The target is the UPF0336 protein C6W10_24770 from Actinomycetes.

Target sequence: MSLDPSFVGRSYPPTPPYQVGREKIREFATAIGAVDPAHHDPDAARALGHADVVAPPTFPFTITMAASRQIVEDPELGVDYSRVVHGDQRFRYTRPVIAGDELVCVNTVEEILNRGAHSFMTTRTEVSTTAGEPVVTVWTKLVVRGEG

Starting minibinder sequence: MKILSLQEPFKHELIAKKITEEQADELFDLIDDLRKKGKSKEEIADAVVKAYEDFAKEQGYSYGYVYNPEDPKIAYPENPSFLLRFAFLAYF

Predicted complex (target, then binder):
């Protein structure tokens, strides 16, 4: 089964706010081997001008992955979750994610490319604060295997 | 006040390398084979991450999931294999 290209440009409702926790950042940073004190110690982060610990650059993916269920579980799109692998990942920051941020995601299907037995879908997630401040844009490319 | 010394990624687009259609076929075949052998999803995730690492090595990348297209020598030292493992387990 190929993905329907008419979904390109479809945007989904904003997610409920996500509160960025200091401990979540520290756990993620440890798990990926990000040892910079600014990811772990609020005093180190404040010395660099941040209000609290700084999330590593890939941390937003944990938030946008959860948010992407809006797209992957859309019955009109019909993605088989068991037939998906990660194909590409891209981030563009306005500013770093900081502990204490309250973030909202808006997902858009940016591109669908059907080639042979696979579909390549790029989603764009705009991440902003509940006050509307832009923080980071996240692109995720998923490769969906057709059913044959 | 200064931005983090590691924060060149925060100034620039962070770009991961794209996999090819052939690499996607390899991943799906690997996953299917390991499922038929009764491997756990964690064992499958480890194998998939190894495949991604091999793809990166073939293309000249080792670590540096984050990369500045205007200066490809600038990379954020992060373990991309762990992020890919996280992504795989989240889908499966």
């Amino acid at each position: 089964m190929s993905l329907d290209p008419s979904f390109v440009g479809r945007s989904y409702p904003p997610t409920p706010p996500y509160q960025v926790g200091r401990e979540k950042i520290r756990e993620f940073a440890t798990a990926i081997g990000a040892v910079d004190p600014a990811h772990h110690d609020p005093d180190a982060a404040r010395a660099l001008g941040h209000a609290d610990v700084v999330a590593p650059p890939t941390f937003p993916f944990t938030i946008t992955m959860a948010a992407s269920r809006q797209i992957v579980e859309d019955p009109e799109l019909g993605v088989d979750y068991s037939r998906v692998v990660h194909g590409d990942q891209r981030f563009r920051y306005t500013r770093p994610v900081i502990a204490g941020d309250e973030l909202v995601c808006v997902n858009t299907v940016e591109e669908i490319l059907n080639r042979g037995a696979h579909s390549f879908m790029t989603t764009r997630t705009e991440v902003s604060t509940t006050a509307g401040e832009p923080v980071v844009t996240v692109w995720t490319k998923l490769v969906v295997r057709g059913e044959g | 006040m200064k931005i983090l010394s590691l924060q060149e990624p925060f100034k620039h687009e962070l770009i991961a390398k794209k996999i090819t259609e052939e690499q996607a076929d390899e991943l799906f075949d690997l996953i299917d084979d390991l499922r038929k052998k009764g491997k756990s999803k964690e064992e499958i995730a480890d194998a998939v991450v190894k495949a991604y690492e091999d793809f990166a090595k073939e293309q000249g990348y080792s670590y540096g999931y984050v990369y500045n297209p205007e200066d490809p020598k600038i990379a954020y030292p992060e373990n991309p294999s762990f992020l890919l493992r996280f992504a795989f387990l989240a889908y499966f």

Every structure and outcome here is a computed view of the interface, not a laboratory measurement.

## Mutant 1: L6H and Y91M

When L6H and Y91M are modeled, the complex is about as stable as before, so the starting binder remains the working design. In binder helix 1, L6 only grazes target D36, whereas histidine hydrogen bonds to it and rests against target A38. In helix 4, M91 keeps the tyrosine's contacts with target M65 and V84 but loses L142. The swaps may offset each other, or neither may matter much.

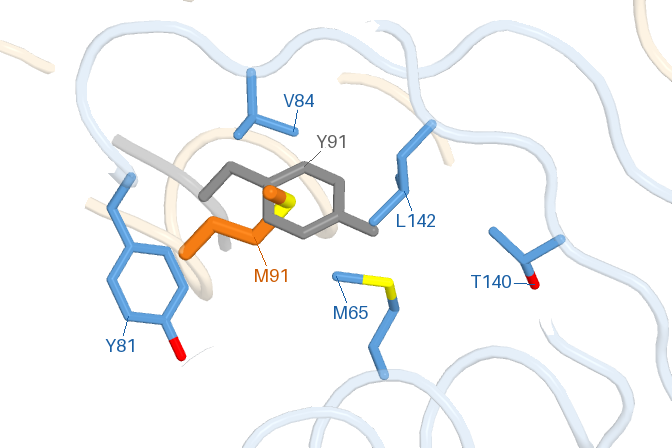
Y91M, with the old side chain in gray, the new one in orange, and target M65, Y81, V84, T140 and L142 in blue. In every panel, a dashed line is a polar contact in that particular model; the text counts only contacts that most of the models share.

## Mutant 2: A16K and L83A

The A16K/L83A form is predicted to perform far worse than the working design and is dropped. Binder A16, in strand 1, makes a backbone hydrogen bond with target Q89, while L83 in helix 4 sits against target T58 and F61. The mutant cannot be placed reliably on the target. A long, charged lysine could disturb the strand pairing, or alanine could leave a cavity, but this pair cannot distinguish the two.

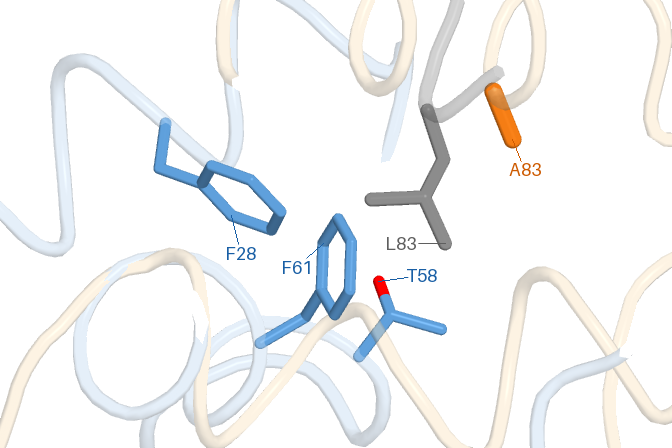
L83A, overlaid on the working design's pose, near target F28, T58 and F61.

## Mutant 3: R35V and L84V

If you make R35V and L84V, predicted binding goes down, so neither is kept. Binder R35 in helix 2 only brushes target S82, and L84 in helix 4 is similarly marginal at target H86. These faint contacts do not explain the loss, and the mutant gives no trustworthy pose. Valine's low helix propensity is one possible cause.

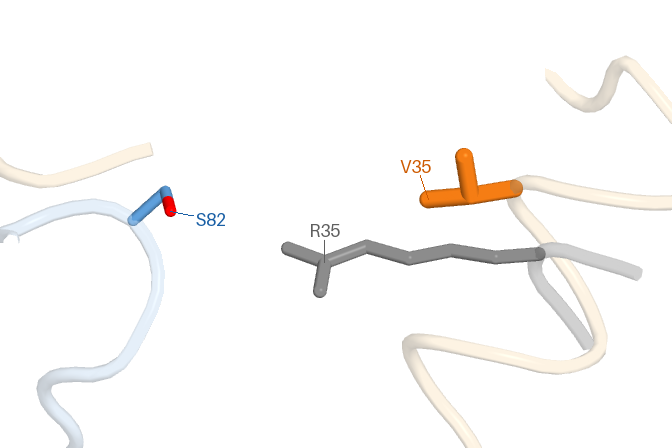
R35V beside target S82.

## Mutant 4: E13F

E13F strongly disfavors binding in the prediction and is set aside. Binder E13, in the loop before strand 1, lies against target R92 and forms a salt bridge with it. With phenylalanine, the binder's placement becomes uncertain. A plausible inference is that a bulky, nonpolar ring is poorly tolerated in this loop beside a charged surface.

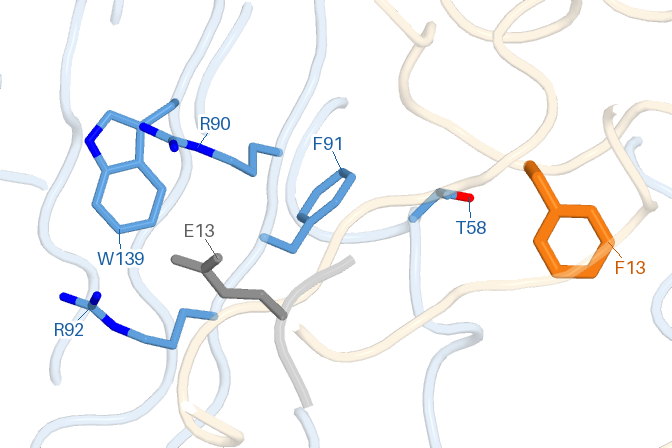
E13F, overlaid on the working design's pose, near target R90, F91, R92 and W139.

## Mutant 5: E21D

The E21D mutant is expected to engage the target about as strongly as the working design, which stays unchanged. In binder helix 2, E21 forms a salt bridge with target R115 and packs against both R115 and F120. The shorter aspartate keeps the bridge but gives up the packing, suggesting that the extra reach adds little.

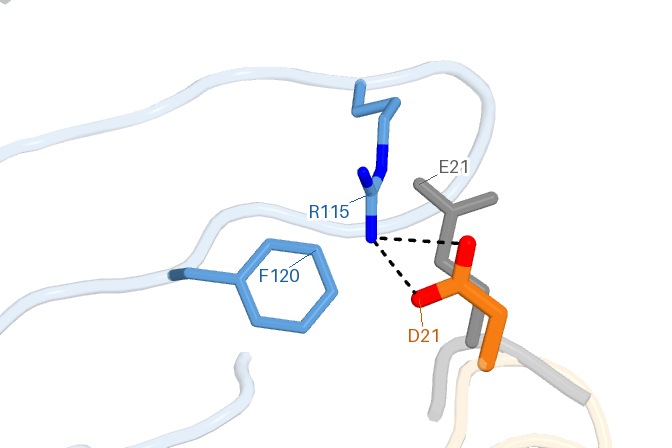
E21D with target R115 and F120.

## Mutant 6: E13D and E78R

Modeling E13D with E78R leaves the complex's stability roughly unaffected, and neither is adopted. Binder D13 retains the salt bridge to target R92 and adds one to R90. In another binder loop, E78 packs against target I32 and T58 and hydrogen bonds to T58, whereas arginine merely skims I32. Binder N79 gains a hydrogen bond to the backbone of target A31, so gains may balance losses.

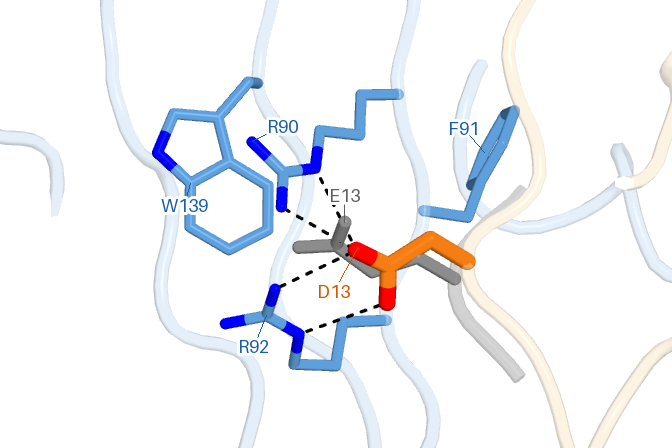
E13D among target R90, F91, R92 and W139.

## Mutant 7: P9F and D29E

Against the target, the P9F/D29E form is computed to fare far worse than the working design and is discarded. Binder P9 in helix 1 lightly touches target Y93, and D29 in helix 2 forms a salt bridge with target R145. No dependable pose emerges for the mutant. Adding a large ring is chemically more drastic than lengthening an acid, but neither swap is tested alone.

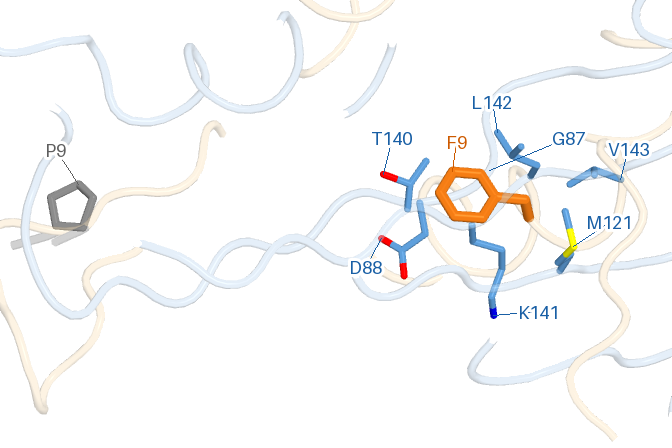
P9F, overlaid on the working design's pose, with target residues including G87, D88, K141 and V143.

## Mutant 8: D25N and F28M

Make D25N and F28M in binder helix 2, and predicted binding stays put, as does the working design. Position 25 trades a hydrogen bond to target H118 for simple packing. Binder F28 spreads across target R83 to V85, H118 and V143 to R145, while methionine retains V85 and V143 to R145. A flexible hydrophobic side chain apparently covers enough of this patch.

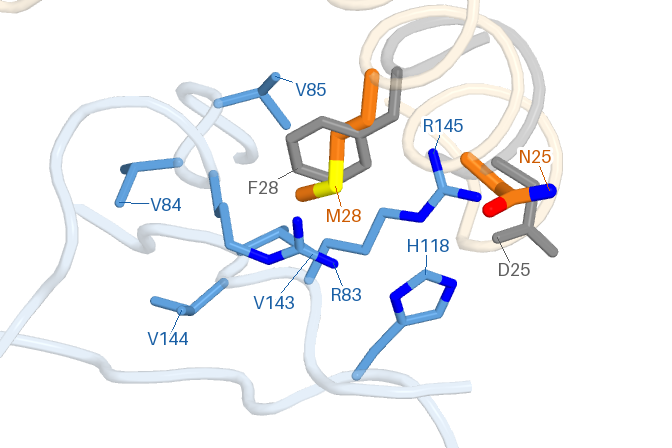
F28M and D25N with target R83 to V85, H118 and V143 to R145.

## Mutant 9: L83A

L83A alone has an essentially neutral influence on predicted binding and is not carried forward. Alanine keeps the contact with target F61 but loses T58, and along helix 4, binder A87 replaces A90 against target M65. The leucine's bulk therefore seems dispensable. This also points to A16K, alone or in combination, as the source of the large loss in mutant 2.

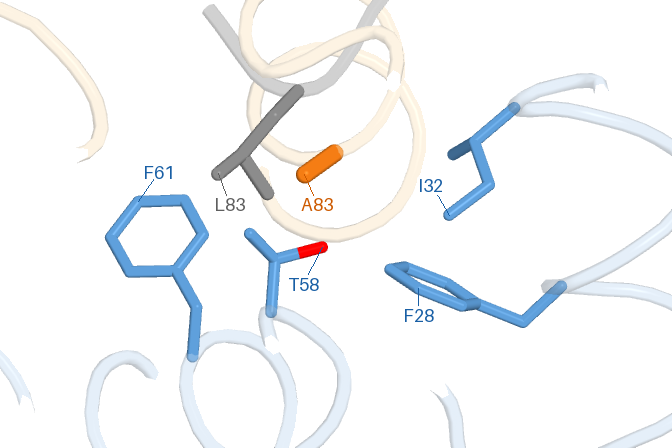
L83A with target F28, I32, T58 and F61.

## Mutant 10: Y65R

The Y65R mutant is predicted to hold the target about as well as the working design, so tyrosine stays. In binder strand 2, Y65 leans on target T58 and Q89. Arginine finds no lasting partner, but neighboring binder V66 now reaches target T58, which may compensate.

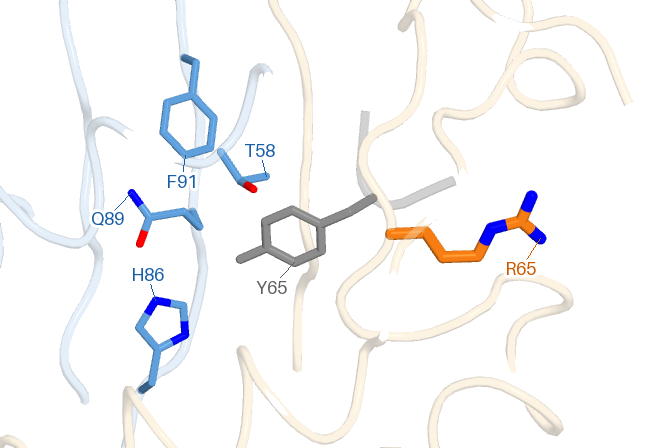
Y65R near target T58, H86, Q89 and F91.

## Mutant 11: Q7E and F92H

When Q7E and F92H are modeled, the complex is stabilized, and this mutant becomes the working design. In binder helix 1, Q7 has no persistent target contact, and glutamate only just reaches target L48. At the binder's C-terminus, F92 rests on target S82 and V84. Histidine keeps the S82 contact and hydrogen bonds to the V84 backbone, something a phenyl ring cannot do. That bond is a reasonable explanation, though the credit belongs to the pair.

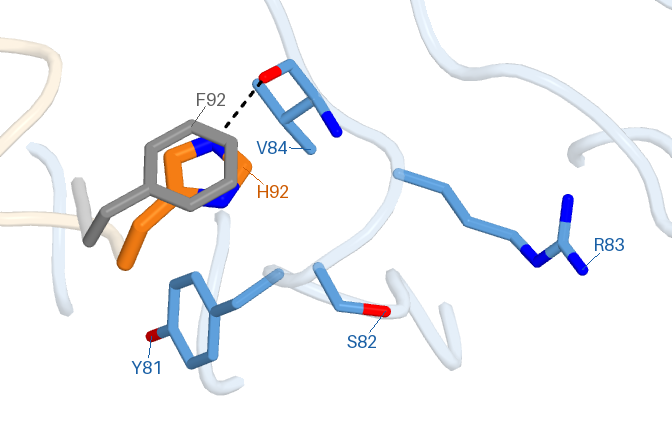
F92H beside target Y81, S82, R83 and V84.

## Mutant 12: K17F and Y63G

The K17F/Y63G form is predicted to outperform the working design, and both swaps are kept. Just after binder strand 1, K17 only skirts target G87, D88 and Q89. Phenylalanine settles against target H86 and Q89 and makes a backbone hydrogen bond with Q89, perhaps extending the strand pairing. Binder loop position 63 has no stable target contact before or after, though glycine could act through the fold. Elsewhere, binder E7 gains a hydrogen bond to target H50, while binder L6 and L84 lose packing with target V54 and H86, respectively.

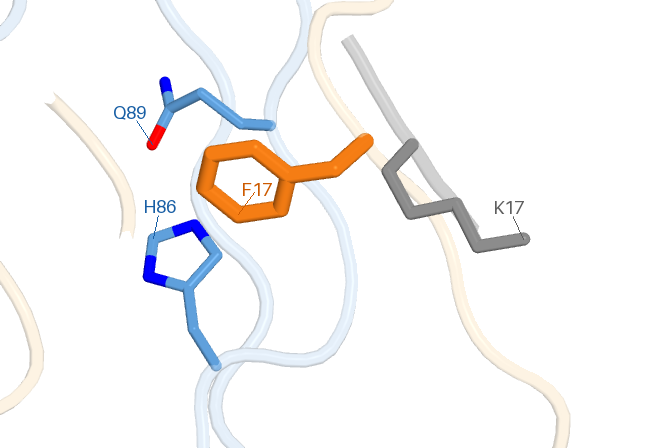
K17F with target H86 and Q89.

## Mutant 13: A16V and F17I

If you introduce A16V and F17I, computed binding holds about level, and the working design is unchanged. Both binder positions keep their backbone hydrogen bonds with target Q89. Valine adds packing against target F91, while isoleucine lies against target D88 instead of H86 and Q89. Beta-branched residues suit extended backbones, which may explain why the pairing survives.

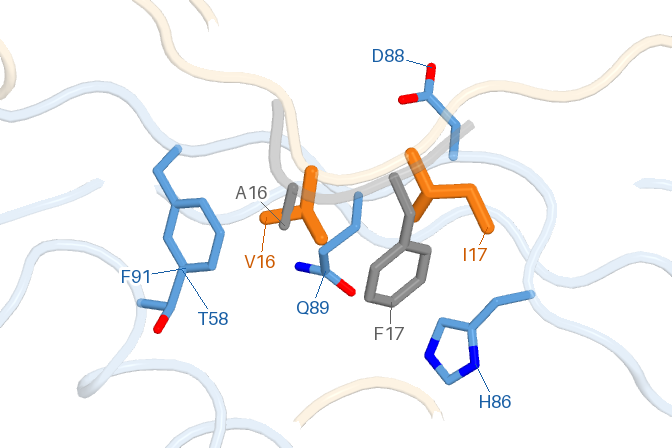
F17I and A16V near target T58, H86, D88, Q89 and F91.

## Mutant 14: Y91F

Y91F in binder helix 4 is close to neutral for predicted binding and is not retained. Either ring contacts target M65, Y81, H86 and L142, and phenylalanine also reaches V72. This largely nonpolar pocket seems to have little need for the hydroxyl.

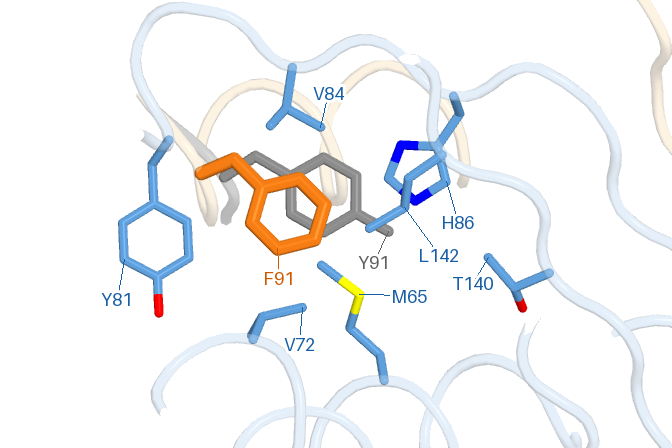
Y91F among target M65, V72, Y81, H86 and L142.

## Mutant 15: P9A and L83N

The P9A/L83N mutant is expected to engage the target more strongly than the working design, and replaces it. In binder helix 1, alanine loosens the proline's contact with target P57, and binder L6 now packs there. In helix 4, N83 stays against target F28 and F61 while hydrogen bonding to target Q89 and the T58 backbone. An amide may satisfy polar groups that leucine can only cover, although its effect is not separated from that of P9A.

Other contacts shift too. Binder I15 and F17 gain packing with target D88 and G87, respectively, while binder K18 loosens from D88. Hydrogen bonds from binder F17 and R35 to the target backbone are lost.

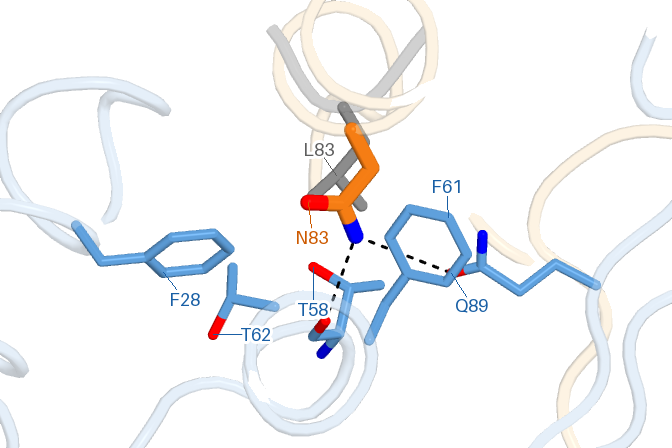
L83N with target F28, T58, F61, T62 and Q89.

## Mutant 16: E13G and F17Y

With E13G and F17Y modeled, stability is much the same, and neither swap is taken up. In the current working design, binder E13 only brushes target R90 to R92 and W139, so glycine may have little to lose. Its tolerance fits the idea that E13F suffers from bulk more than from lost charge. Binder Y17 sits more loosely than phenylalanine along target G87 to Q89, while binder L14 gains contact with target P57.

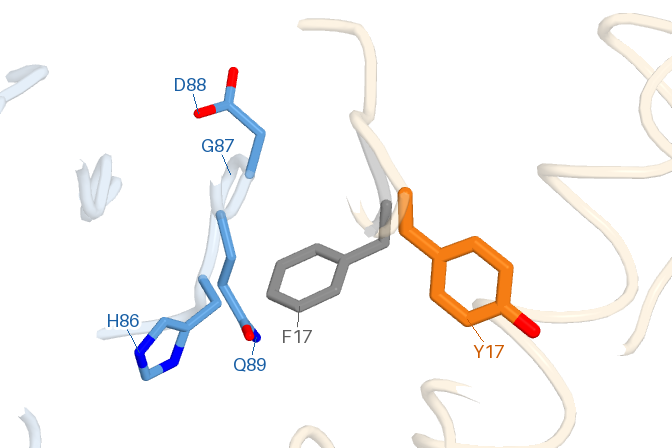
F17Y beside target H86, G87, D88 and Q89.

## Mutant 17: I15H and A87H

The I15H/A87H form performs worse than the working design in the prediction and is dropped. In binder strand 1, H15 stays against target R90 and replaces packing on D88 with a hydrogen bond. In helix 4, A87 contacts target F61 and H86, whereas histidine contacts F61 and M65. Binder E78 loses target P56, but other contacts appear, so the contacts give no clear explanation. Partly burying polar rings may cost more than it returns.

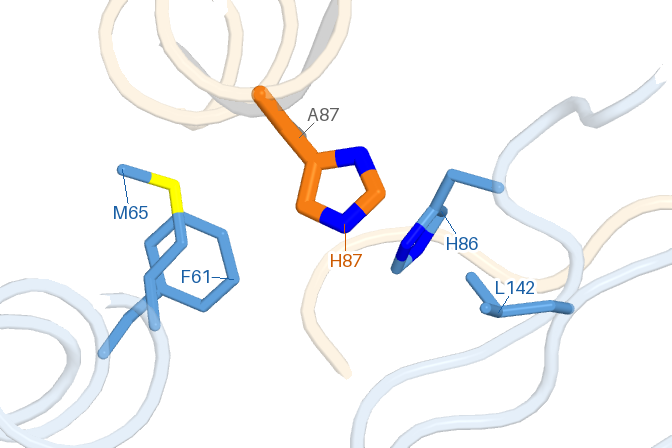
A87H among target F61, M65, H86 and L142.

## Mutant 18: K18F

K18F favors predicted binding and joins the working design. In the binder loop after strand 1, lysine hardly reaches target G87 and D88, despite the acid's complementary charge. Phenylalanine packs against D88. Binder D25 also gains a salt bridge with target R145, and binder R35 recovers its hydrogen bond to the target S82 backbone, so the ring may help seat both the loop and helix 2.

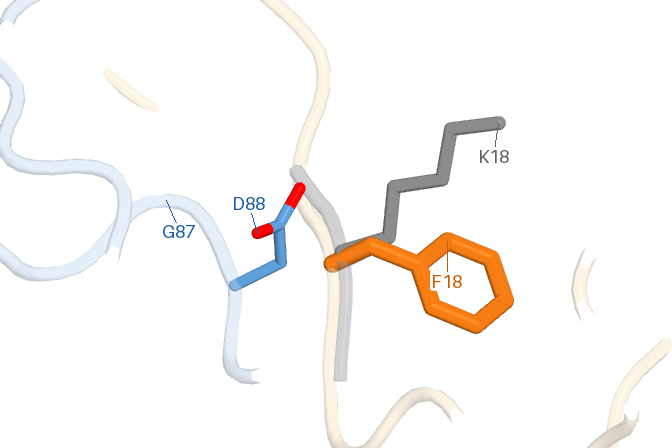
K18F beside target G87 and D88.

## What the predictions favor

The best design is mutant 18, which carries Q7E, P9A, K17F, K18F, Y63G, L83N and F92H and is predicted, with a confident interface, to bind far better than the start.

Final sequence: MKILSLEEAFKHELIAFFITEEQADELFDLIDDLRKKGKSKEEIADAVVKAYEDFAKEQGYSGGYVYNPEDPKIAYPENPSFNLRFAFLAYH

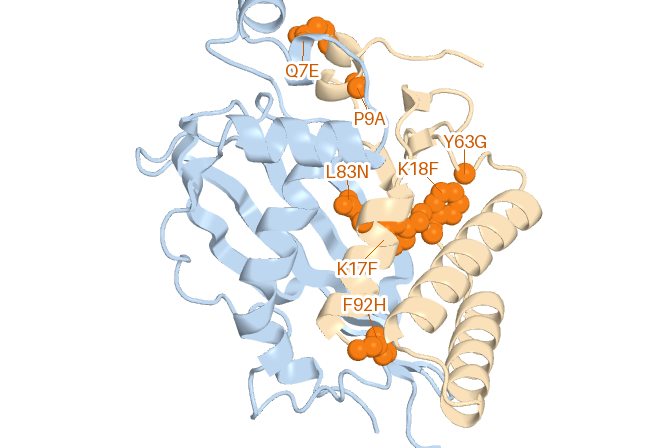
The final complex, with the target in pale blue, the binder in pale orange, and side chains that differ from the start as orange spheres.

The predictions favor a binder whose L14, A16 and I19 pair through their backbones with target F91, Q89 and G87. Alanine or valine suits binder position 16, and phenylalanine is preferred to lysine at 18, the only gain traced to a single swap. Position 17 accepts phenylalanine, isoleucine or tyrosine.

Around this strand, hydrophobic side chains carry the modeled interface: binder F10 near target P57 and Y93, phenylalanine or methionine at binder 28 over target V85 and V143, and binder F82, F86 and Y91 along target I32, F61 and M65. Acids at binder 21, 25, 29 and 32 meet target R115 and R145. Polar side chains that reach the target backbone, binder N83 and H92, each belong to a favorable pair of swaps.

The predictions argue most clearly against phenylalanine at binder position 13, and probably against lysine at 16. They also disfavor P9F with D29E, R35V with L84V, and I15H with A87H, without showing which member of each pair is responsible.